# Mutations in a nanobody designed against a YraN family protein

The starting design was a 123-residue nanobody modelled against a YraN family protein from Changpingibacter yushuensis, whose sequence here may represent a single domain. Its CDR3 loop lay along a target strand, while CDR2 faced a helix and the target's N-terminal loop. All structures and effects on binding are estimates from structure prediction, and none was measured. Numbering is sequential along each chain and follows no antibody scheme.

Target sequence: MTSKLDHIPAFPVNGSTHEIGAWGESLACKHLEARGFLILDRNWRTRYGELDVVAWSEPDATLIAVEVKTRREGGQVPAVLAISRQKVSRLRSMLGQWLAVHEVRSSALRVDLVAVTVNDAAGWYLEHIEAIA

Starting nanobody: QVQLQESGGGLVQAGGSLRLSCAASGRTSILSTMGWFRQAPGKEREFVTAIWLYLDMTNYADSVKGRFTISRDNAKNTAYLQMNSLKPEDTAVYYCAGSRLLGTGFPRVYDYWGQGTQVTVSS

Predicted structure:
């Protein structure tokens, strides 16, 4: 049986900022899927910015904008403090625009943060902070 | 909250095998990662392996790849470390550890630790 790409991608040790960010987003999506979320969209852009991941929680019919941040160890602030209230408000507004364009019916909108912290030895950990807005 | 208890350590000759167990009790549903670290005398605690419980995927330190296998039995809330082709440099106290976070390689994010079990590999 051929194994498809159902493993977590290896950390790109010598990767560019773009490669590390893409790796972090892939990790976030694997985490979300394993936790039962449906991924509806990725990297959805407007004139006001980008939604990294748009996810759906079936049990409570909730549409979720998931902001993904990959950062190196030595970040001196907790993950929830690394994103401004202004950014969170913008993400929620953009999620509303996504909902309207795709004509989806949801019971709630939510913004989540997934922060991935990496170290120099290719170690990492993932924090999923739900409902930051 | 979560208690971890290792067992299965002992003395074994180089080239031999040993299987460690780590029984988890308490609020085990909060764990996302279970792993093994080891510490030889005079050295820092080092990462050996981890299993990501809801992804059912594993990660290994380079020094043990191909020789060690982590697995779990969810019904018993127990993780296992099968150690094959043991070398004298594998001699250490082996600690089971648990984290609420998905991850590897960061001892400080593991909130729960067992008391350790000695593994001694003689030449």
């Amino acid at each position: 049986m051929t194994s498809k790409l159902d493993h977590i991608p290896a950390f790109p040790v010598n990767g560019s900022t773009h490669e590390i960010g893409a790796w972090g987003e892939s990790l976030a999506c694997k985490h979300l899927e394993a936790r039962g979320f449906l991924i509806l969209d990725r990297n959805w852009r407007t004139r006001y910015g980008e939604l990294d991941v748009v996810a759906w929680s079936e049990p409570d019919a909730t549409l979720i904008a998931v902001e993904v941040k990959t950062r190196r160890e030595g970040g001196q602030v907790p993950a929830v403090l690394a994103i401004s209230r202004q950014k969170v408000s913008r993400l929620r507004s953009m999620l509303g625009q996504w909902l309207a364009v795709h004509e989806v019916r949801s019971s709630a909108l939510r913004v989540d943060l997934v922060a991935v912290t990496v170290n120099d030895a290719a170690g990492w950990y993932l924090e999923h902070i739900e409902a930051i807005a | 909250q979560v208690q971890l208890q290792e067992s299965g350590g002992g003395l074994v000759q180089a080239g031999g095998s040993l299987r460690l167990s780590c029984a988890a009790s308490g609020r085990t549903s909060i764990l996302s990662t279970m792993g093994w670290f080891r510490q030889a005398p005079g050295k820092e605690r080092e990462f050996v392996t981890a299993i990501w419980l809801y992804l059912d995927m594993t990660n290994y330190a380079d020094s043990v790849k191909g020789r060690f296998t982590i697995s779990r039995d969810n019904a018993k809330n127990t993780a296992y470390l099968q150690m094959n082709s043991l070398k004298p440099e594998d001699t250490a106290v082996y600690y089971c550890a648990g984290s609420r976070l998905l991850g590897t390689g960061f001892p400080r994010v593991y909130d729960y630790w067992g008391q350790g079990t000695q593994v001694t590999v003689s030449s």

In CDR3, the backbones of Leu102 and Thr104 formed hydrogen bonds with those of target Leu126 and Trp124, respectively. Binder Leu101, Phe106 and Val109 gathered around target Tyr125, and binder Arg108 formed a salt bridge with target Glu73. In CDR2, Trp52 rested against target Ile8 and Trp124, Tyr54 hydrogen-bonded to target His31, Leu55 touched target Ala34, and Met57 met target Asp6, His7 and Ile8.

All mutations below were in the nanobody. Each variant was made from the running best and compared with it.

## 1. Ile30Ser + Gly103Ala

Ile30, in CDR1, had no lasting contact with the target, and Gly103, in CDR3, only grazed target Trp124 and Tyr125. The pair was predicted to boost binding greatly and became the running best.

Ala103 settled against Tyr125, and binder Thr104 gained a hydrogen bond to the Trp124 backbone, although Phe106 lost touch with target Gly123. Alanine adds a methyl group and restricts the backbone, which may have steadied the loop. Ser30 made no contact, but an indirect contribution could not be excluded.

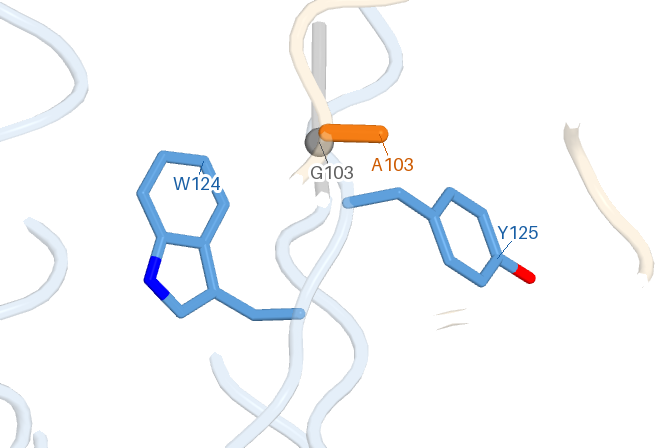
Gly103Ala beside target Trp124 and Tyr125, with the old side chain gray, the new one orange and target residues blue. Each close-up shows one of several predicted models, with close polar atoms joined by dashes; the discussion ignores those that don't recur across predictions.

## 2. Phe106Ile + Arg108Val

Phe106 lay against target Glu73, Thr117, Val118, Asn119, Trp124 and Tyr125, and Arg108 paired with Glu73. Predicted affinity fell sharply, and no reliable placement emerged. Losing both a broad aromatic face and a complementary charge probably left this end of CDR3 poorly anchored.

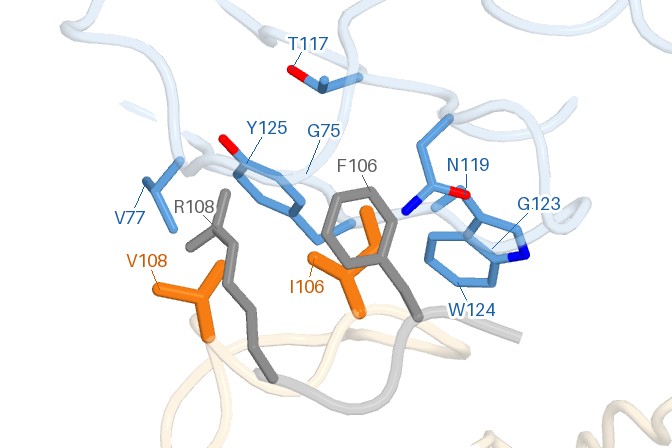
Phe106Ile + Arg108Val with target residues including Thr117, Asn119 and Tyr125.

## 3. Asn59Tyr + Leu102Ile

Asn59, in CDR2, had no regular target partner, while Leu102 touched target Leu126 and hydrogen-bonded to its backbone. The variant was predicted to be harmful.

Tyr59 reached target Ile8 and Trp124. Ile102 kept the backbone bond but now lay against His31 and Trp124 instead of Leu126. These contacts did not explain the loss, and showed that added contact need not improve a design.

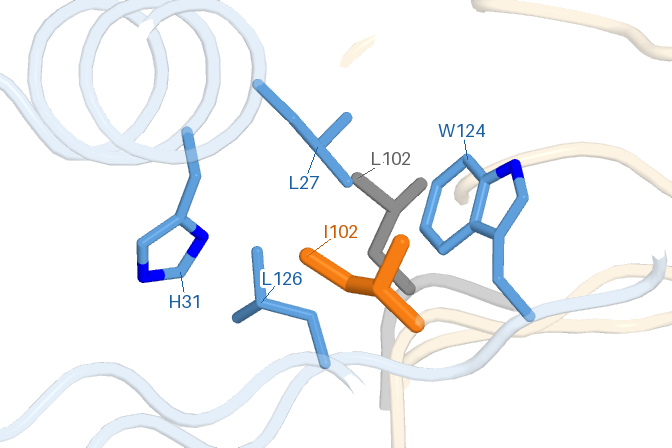
Leu102Ile among target Leu27, His31, Trp124 and Leu126.

## 4. Leu101Arg + Phe106Tyr

Leu101 rested on target Tyr125 and Glu127, and Phe106 occupied the patch between Glu73 and Tyr125. The result was a large predicted loss, with the binder's position left uncertain. Arginine could in principle pair with Glu127, but no benefit appeared. Both mutations added polar groups at previously nonpolar contacts, and either may have been responsible.

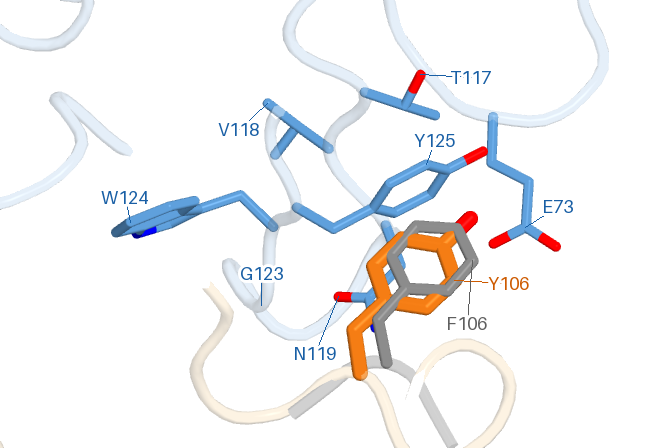
Phe106Tyr near target Glu73, Thr117, Asn119 and Tyr125.

## 5. Gly105Ser + Phe106Tyr

The backbone of Gly105 hydrogen-bonded to target Asn119, beside the ring of Phe106. This combination was predicted to destabilize the complex severely, and no dependable structure resulted. Glycine permits backbone angles that other residues disfavor, so serine may have strained the loop, though the tyrosine alone could also account for the loss.

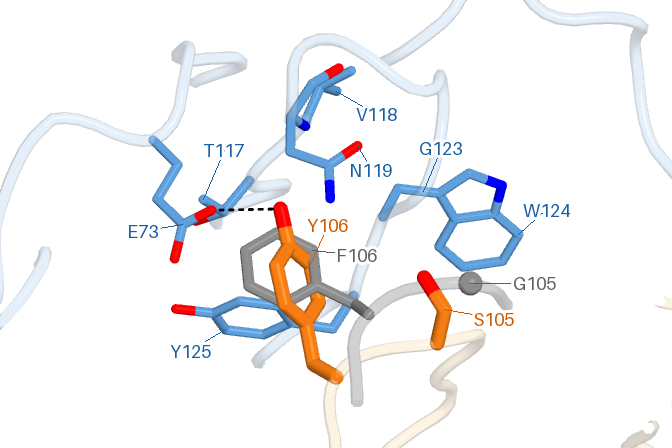
Gly105Ser + Phe106Tyr with target residues including Asn119, Gly123 and Trp124.

## 6. Leu101Phe + Phe106Tyr

Leu101 touched target Tyr125 and Glu127, and Phe106 spanned Glu73 and the strands carrying Val118 and Tyr125. Predicted affinity dropped steeply.

Phe101 retained the leucine's partners. Tyr106 hydrogen-bonded to Glu73 but lost Val118, suggesting that its hydroxyl shifted the ring. Tyr106 had now accompanied large predicted losses with different partner mutations, making it the likely common cause, although it was never tested alone.

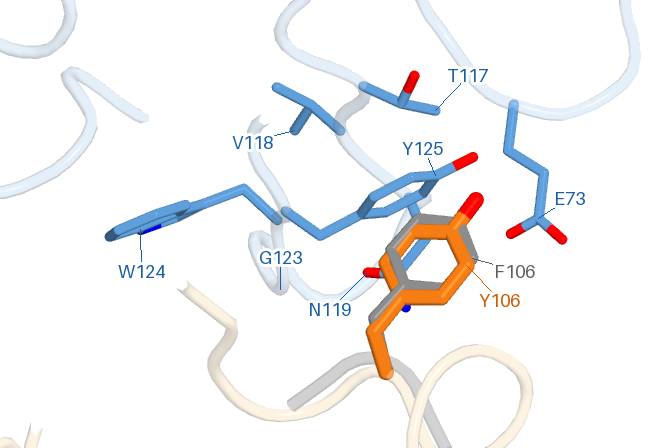
Phe106Tyr among target Glu73, Thr117, Val118 and Tyr125.

## 7. Leu55Phe + Gly105Lys

Leu55 met Ala34 on the target helix, and the Gly105 backbone bonded to target Asn119. The mutations were predicted to be very harmful, and the binder could not be placed with confidence. A larger ring may have crowded the helix, or lysine may have distorted CDR3 where glycine had fitted.

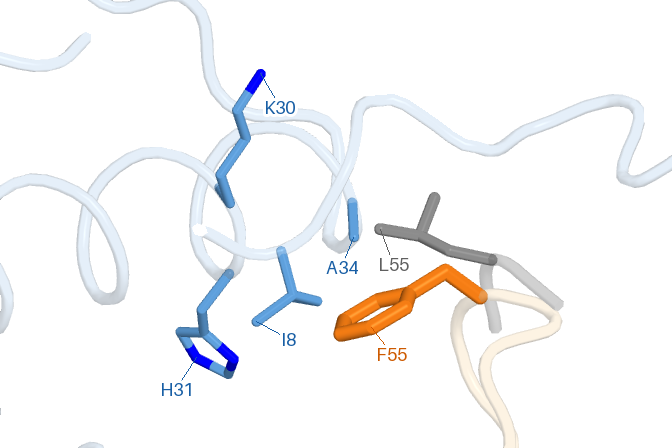
Leu55Phe near target Ile8, Lys30, His31 and Ala34.

## 8. Leu102Ser + Ala103Val

Leu102 contacted target Leu126 and bonded to its backbone, while Ala103 touched target Tyr125. Together the mutations were predicted to be harmless but no real gain, and neither was carried forward from this variant.

Ser102 preserved the backbone bond, and Val103 stayed against Tyr125. Binder Leu55 gained contact with target Lys30, and binder Thr58 formed a backbone bond with target Asp6. The main chain at position 102 may matter more than its side chain, though these other changes could have offset a loss.

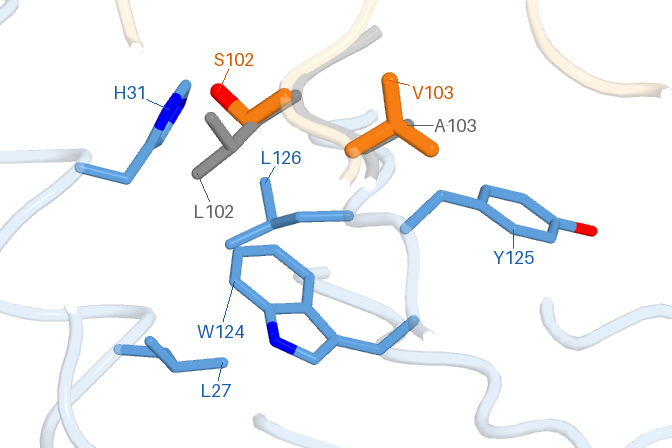
Leu102Ser + Ala103Val beside target His31, Trp124, Tyr125 and Leu126.

## 9. Ser99Ala + Ala103Val

Ser99, near the start of CDR3, had no stable target contact, and Ala103 leaned on target Tyr125. The pair was predicted to be helpful and became the running best.

Val103 kept the Tyr125 contact, Ala99 remained off the interface, and binder Phe106 regained target Gly123. Valine favors an extended backbone and offers more nonpolar surface, which plausibly suited this strand. It had also been present in the neutral eighth variant, however, so the gain could have come from Ala99 or depended on retaining Leu102.

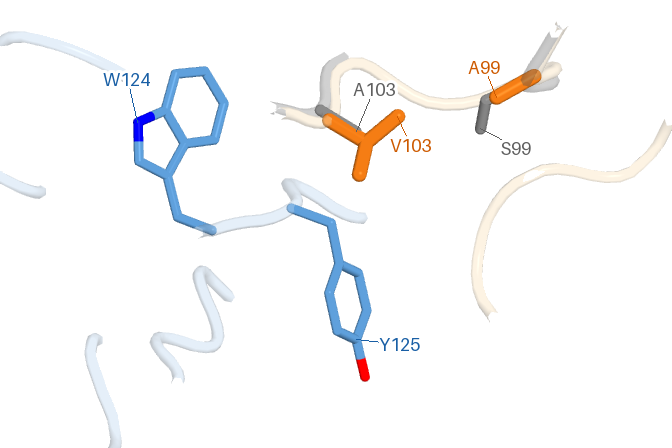
Ser99Ala + Ala103Val with target Trp124 and Tyr125.

## 10. Tyr54Lys + Val103Pro

Tyr54 hydrogen-bonded to target His31 and lay against Ala34 and Arg35, while Val103 touched target Tyr125. A large predicted loss followed, without a trustworthy binding arrangement. Lysine replaced an aromatic ring with positive charge near Arg35. Proline, which lacks a backbone NH, may separately have disturbed the stretch of CDR3 paired with the target strand.

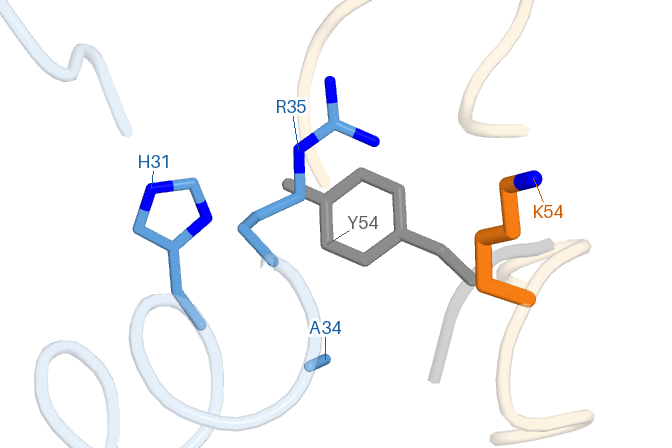
Tyr54Lys laid onto the earlier design's pose, beside target His31, Ala34 and Arg35.

## 11. Leu101Ala + Phe106Asn

Leu101 contacted target Tyr125, and Phe106 covered the patch that included Val118, Gly123 and Tyr125. The variant was predicted to diminish binding greatly, and its placement was unresolved. Both replacements were smaller and asparagine was also polar, so much of the nonpolar cover around Tyr125 was probably lost.

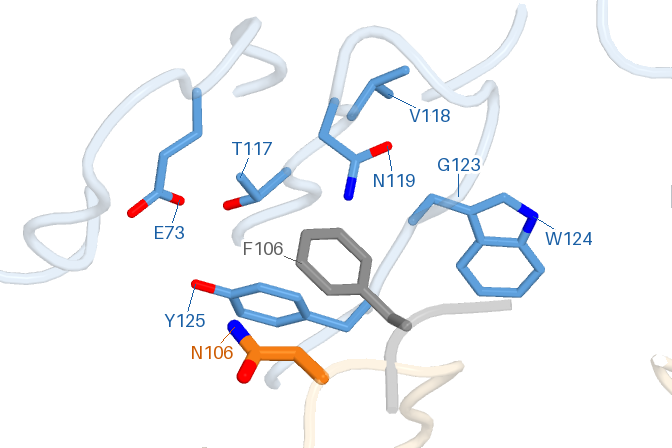
Phe106Asn near target Glu73, Val118, Gly123 and Tyr125.

## 12. Met34Val + Trp52Gln

Met34, in CDR1, did not regularly touch the target, whereas Trp52 lay against target Ile8 and Trp124. Predicted affinity rose, and this variant became the running best.

Gln52 kept only Trp124, and Val34 stayed off the interface. Binder Leu55 gained target Lys30 and Leu102 gained His31, while Met57 lost His7 and Leu101 largely withdrew from Tyr125. Removing the bulky indole may have let the loops settle against the helix, or Val34 may have altered their support from within the nanobody.

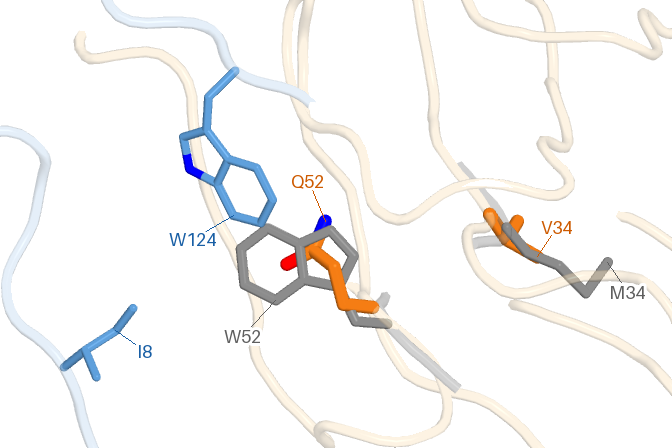
Met34Val + Trp52Gln with target Ile8 and Trp124.

## 13. Leu101Met + Phe106Glu

Leu101 now only brushed target Tyr125, Leu126 and Glu127, while Phe106 still filled its patch beside Glu73. The pair was predicted to destabilize the complex strongly.

The binder shifted. Met101 reached Tyr125 and Glu127, but of the phenylalanine's partners Glu106 retained only Tyr125. Binder residues 104 to 106 hydrogen-bonded to the backbone of target Ala122, and Gly105 lost Asn119. A carboxylate was probably unsuited to a site that had held a nonpolar ring next to acidic Glu73.

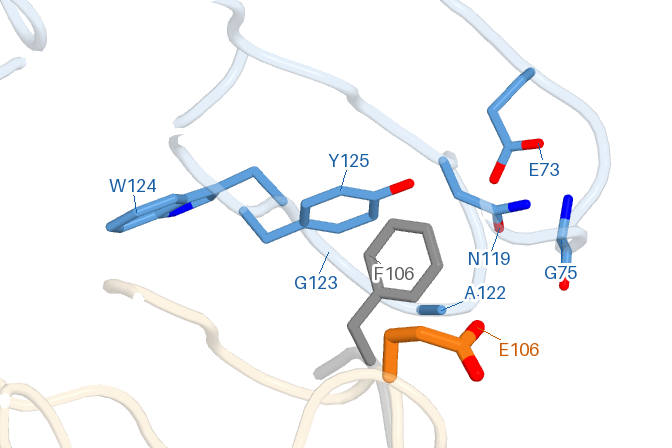
Phe106Glu with target residues including Glu73, Ala122 and Tyr125.

## 14. Gln52Pro + Leu101Pro

Gln52 touched target Trp124, and Leu101 lay loosely over target Tyr125 to Glu127. The prolines were predicted to be very harmful.

Pro52 lost its target contact, and Pro101 merely grazed Leu126. Binder Thr104 lost a hydrogen bond to the Trp124 backbone, and Met57 moved from target Lys30 to Trp124. Since the original side chains made little contact, altered backbone geometry in one or both loops was a likely cause.

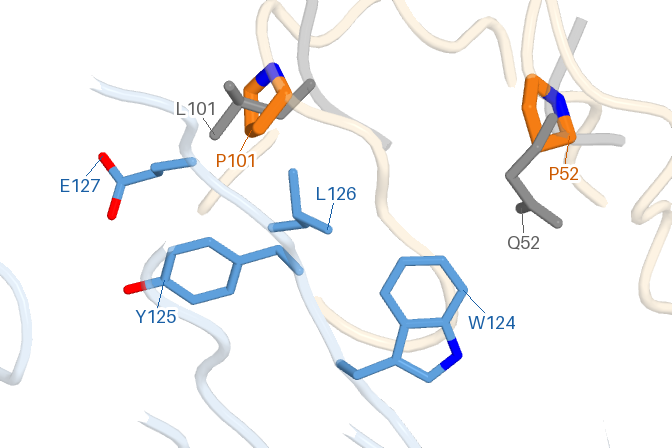
Gln52Pro + Leu101Pro with target Trp124, Tyr125, Leu126 and Glu127.

## 15. Leu102Phe + Phe106Leu

Leu102 lay against target His31 and Trp124 and bonded to the Leu126 backbone, while Phe106 covered the patch around Val118 and Tyr125. Predicted affinity fell greatly, and no convincing complex formed. Phenylalanine may have been too large at 102. Leucine at 106, like isoleucine earlier, supplied nonpolar bulk without the flat ring that this patch appeared to prefer.

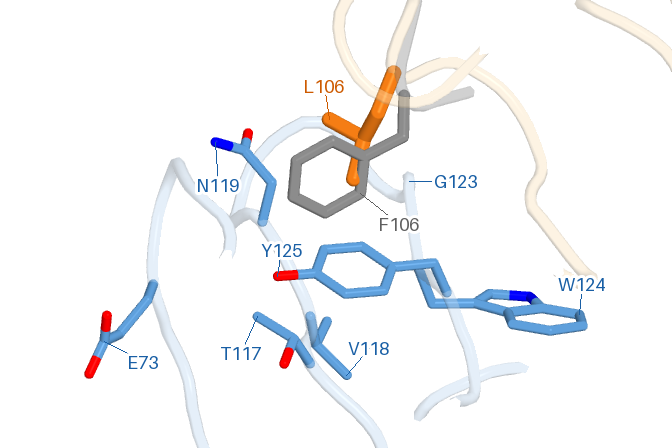
Phe106Leu near target Thr117, Val118, Trp124 and Tyr125.

## 16. Leu102Gly + Gly105Ser

Both original residues made backbone hydrogen bonds, Leu102 to target Leu126 and Gly105 to target Asn119, and Leu102 also touched His31 and Trp124. The outcome was a severe predicted loss, with no well-defined orientation. Because serine had been tolerated at 102, losing the leucine side chain seemed an incomplete explanation. Excess flexibility at 102 or strain at 105 may have contributed.

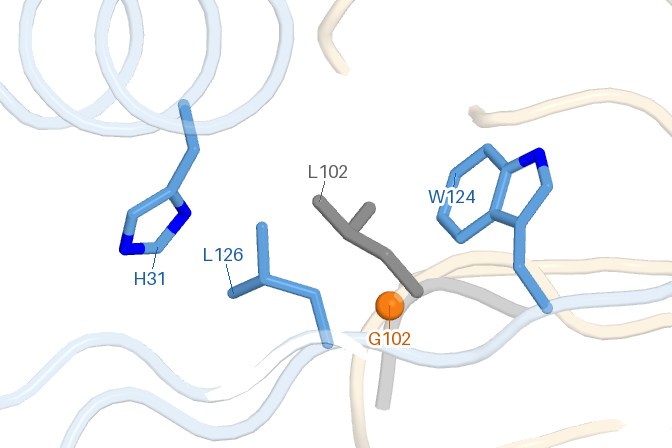
Leu102Gly laid onto the earlier design's pose, beside target His31, Trp124 and Leu126.

## 17. Tyr54Arg + Leu55Lys

Tyr54 engaged target His31, Ala34 and Arg35, and Leu55 rested on target Lys30. The variant was predicted to diminish binding sharply and could not be positioned reliably. It set positive charges against a helix already bearing Lys30 and Arg35, so repulsion probably compounded the loss of aromatic and aliphatic contact.

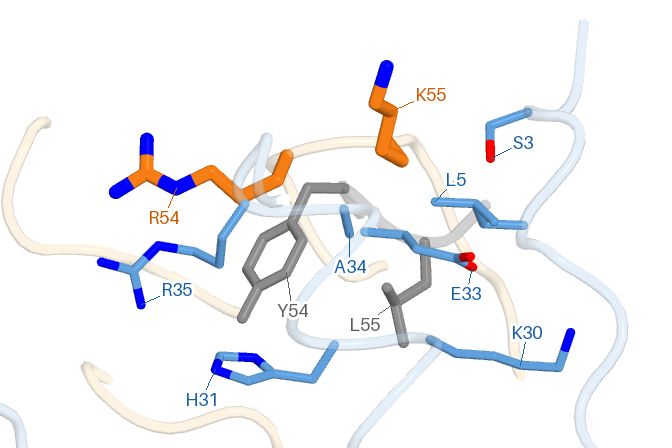
Tyr54Arg + Leu55Lys with target residues including Lys30, His31, Ala34 and Arg35.

## 18. Arg100Thr + Pro107Glu

Neither Arg100 nor Pro107, both in CDR3, had a persistent target contact. Predicted affinity was essentially unchanged, and the running best was retained.

The new residues also stayed clear of the target, although binder Met57 exchanged target Lys30 for Trp124. Their lack of direct involvement probably explained why such different side chains were tolerated.

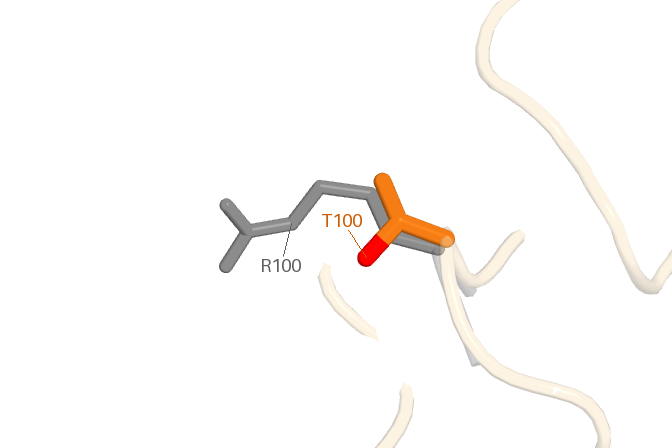
Arg100Thr, with no target residue close enough to be drawn.

## The final design and the target's preferences

The best design overall was variant 12, which carried Ile30Ser + Met34Val + Trp52Gln + Ser99Ala + Gly103Val relative to the start. It showed a large predicted gain over the starting design, with a confidently modelled interface.

Final nanobody: QVQLQESGGGLVQAGGSLRLSCAASGRTSSLSTVGWFRQAPGKEREFVTAIQLYLDMTNYADSVKGRFTISRDNAKNTAYLQMNSLKPEDTAVYYCAGARLLVTGFPRVYDYWGQGTQVTVSS

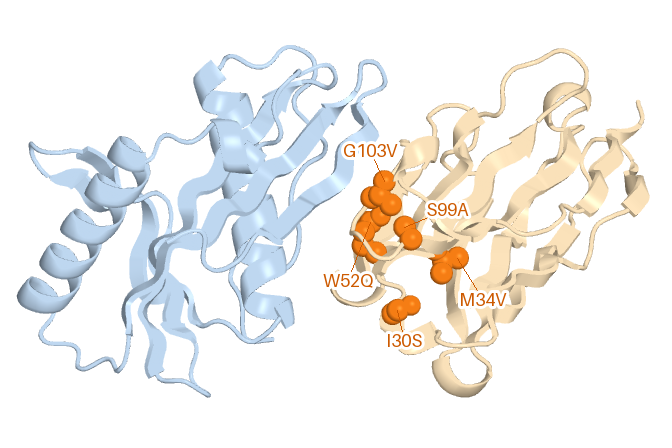
The final complex, with the target pale blue, the binder pale orange and side chains that differ from the start as orange spheres.

Because mutations came in pairs, preferences at single positions remained inferences. The predictions favored a CDR3 whose backbone at 102 and 104 paired with target Leu126 and Trp124, with a small nonpolar residue such as valine at 103 against Tyr125. Leucine suited 102, and serine was tolerated there in one combination. Phenylalanine at 106 was the clearest preference, since every variant replacing it, even with tyrosine, suffered a large predicted loss. The same held, on fewer variants, for Gly105, whose backbone bonded to target Asn119. Binder Arg108 supplied the counter-charge to target Glu73, and Val109 added cover over Tyr125.

At the target helix, the predictions favored tyrosine at 54 to bond with His31 and aliphatic leucine at 55 against Lys30, with Met57 bridging target Ile8 and Lys30. Position 52 did not need a large aromatic residue, and 100 and 107 appeared permissive. The predictions argued against positive charge facing target Lys30 and Arg35, against introducing proline at binder positions 52, 101 or 103, and against trading the Phe106 ring for new polar contacts.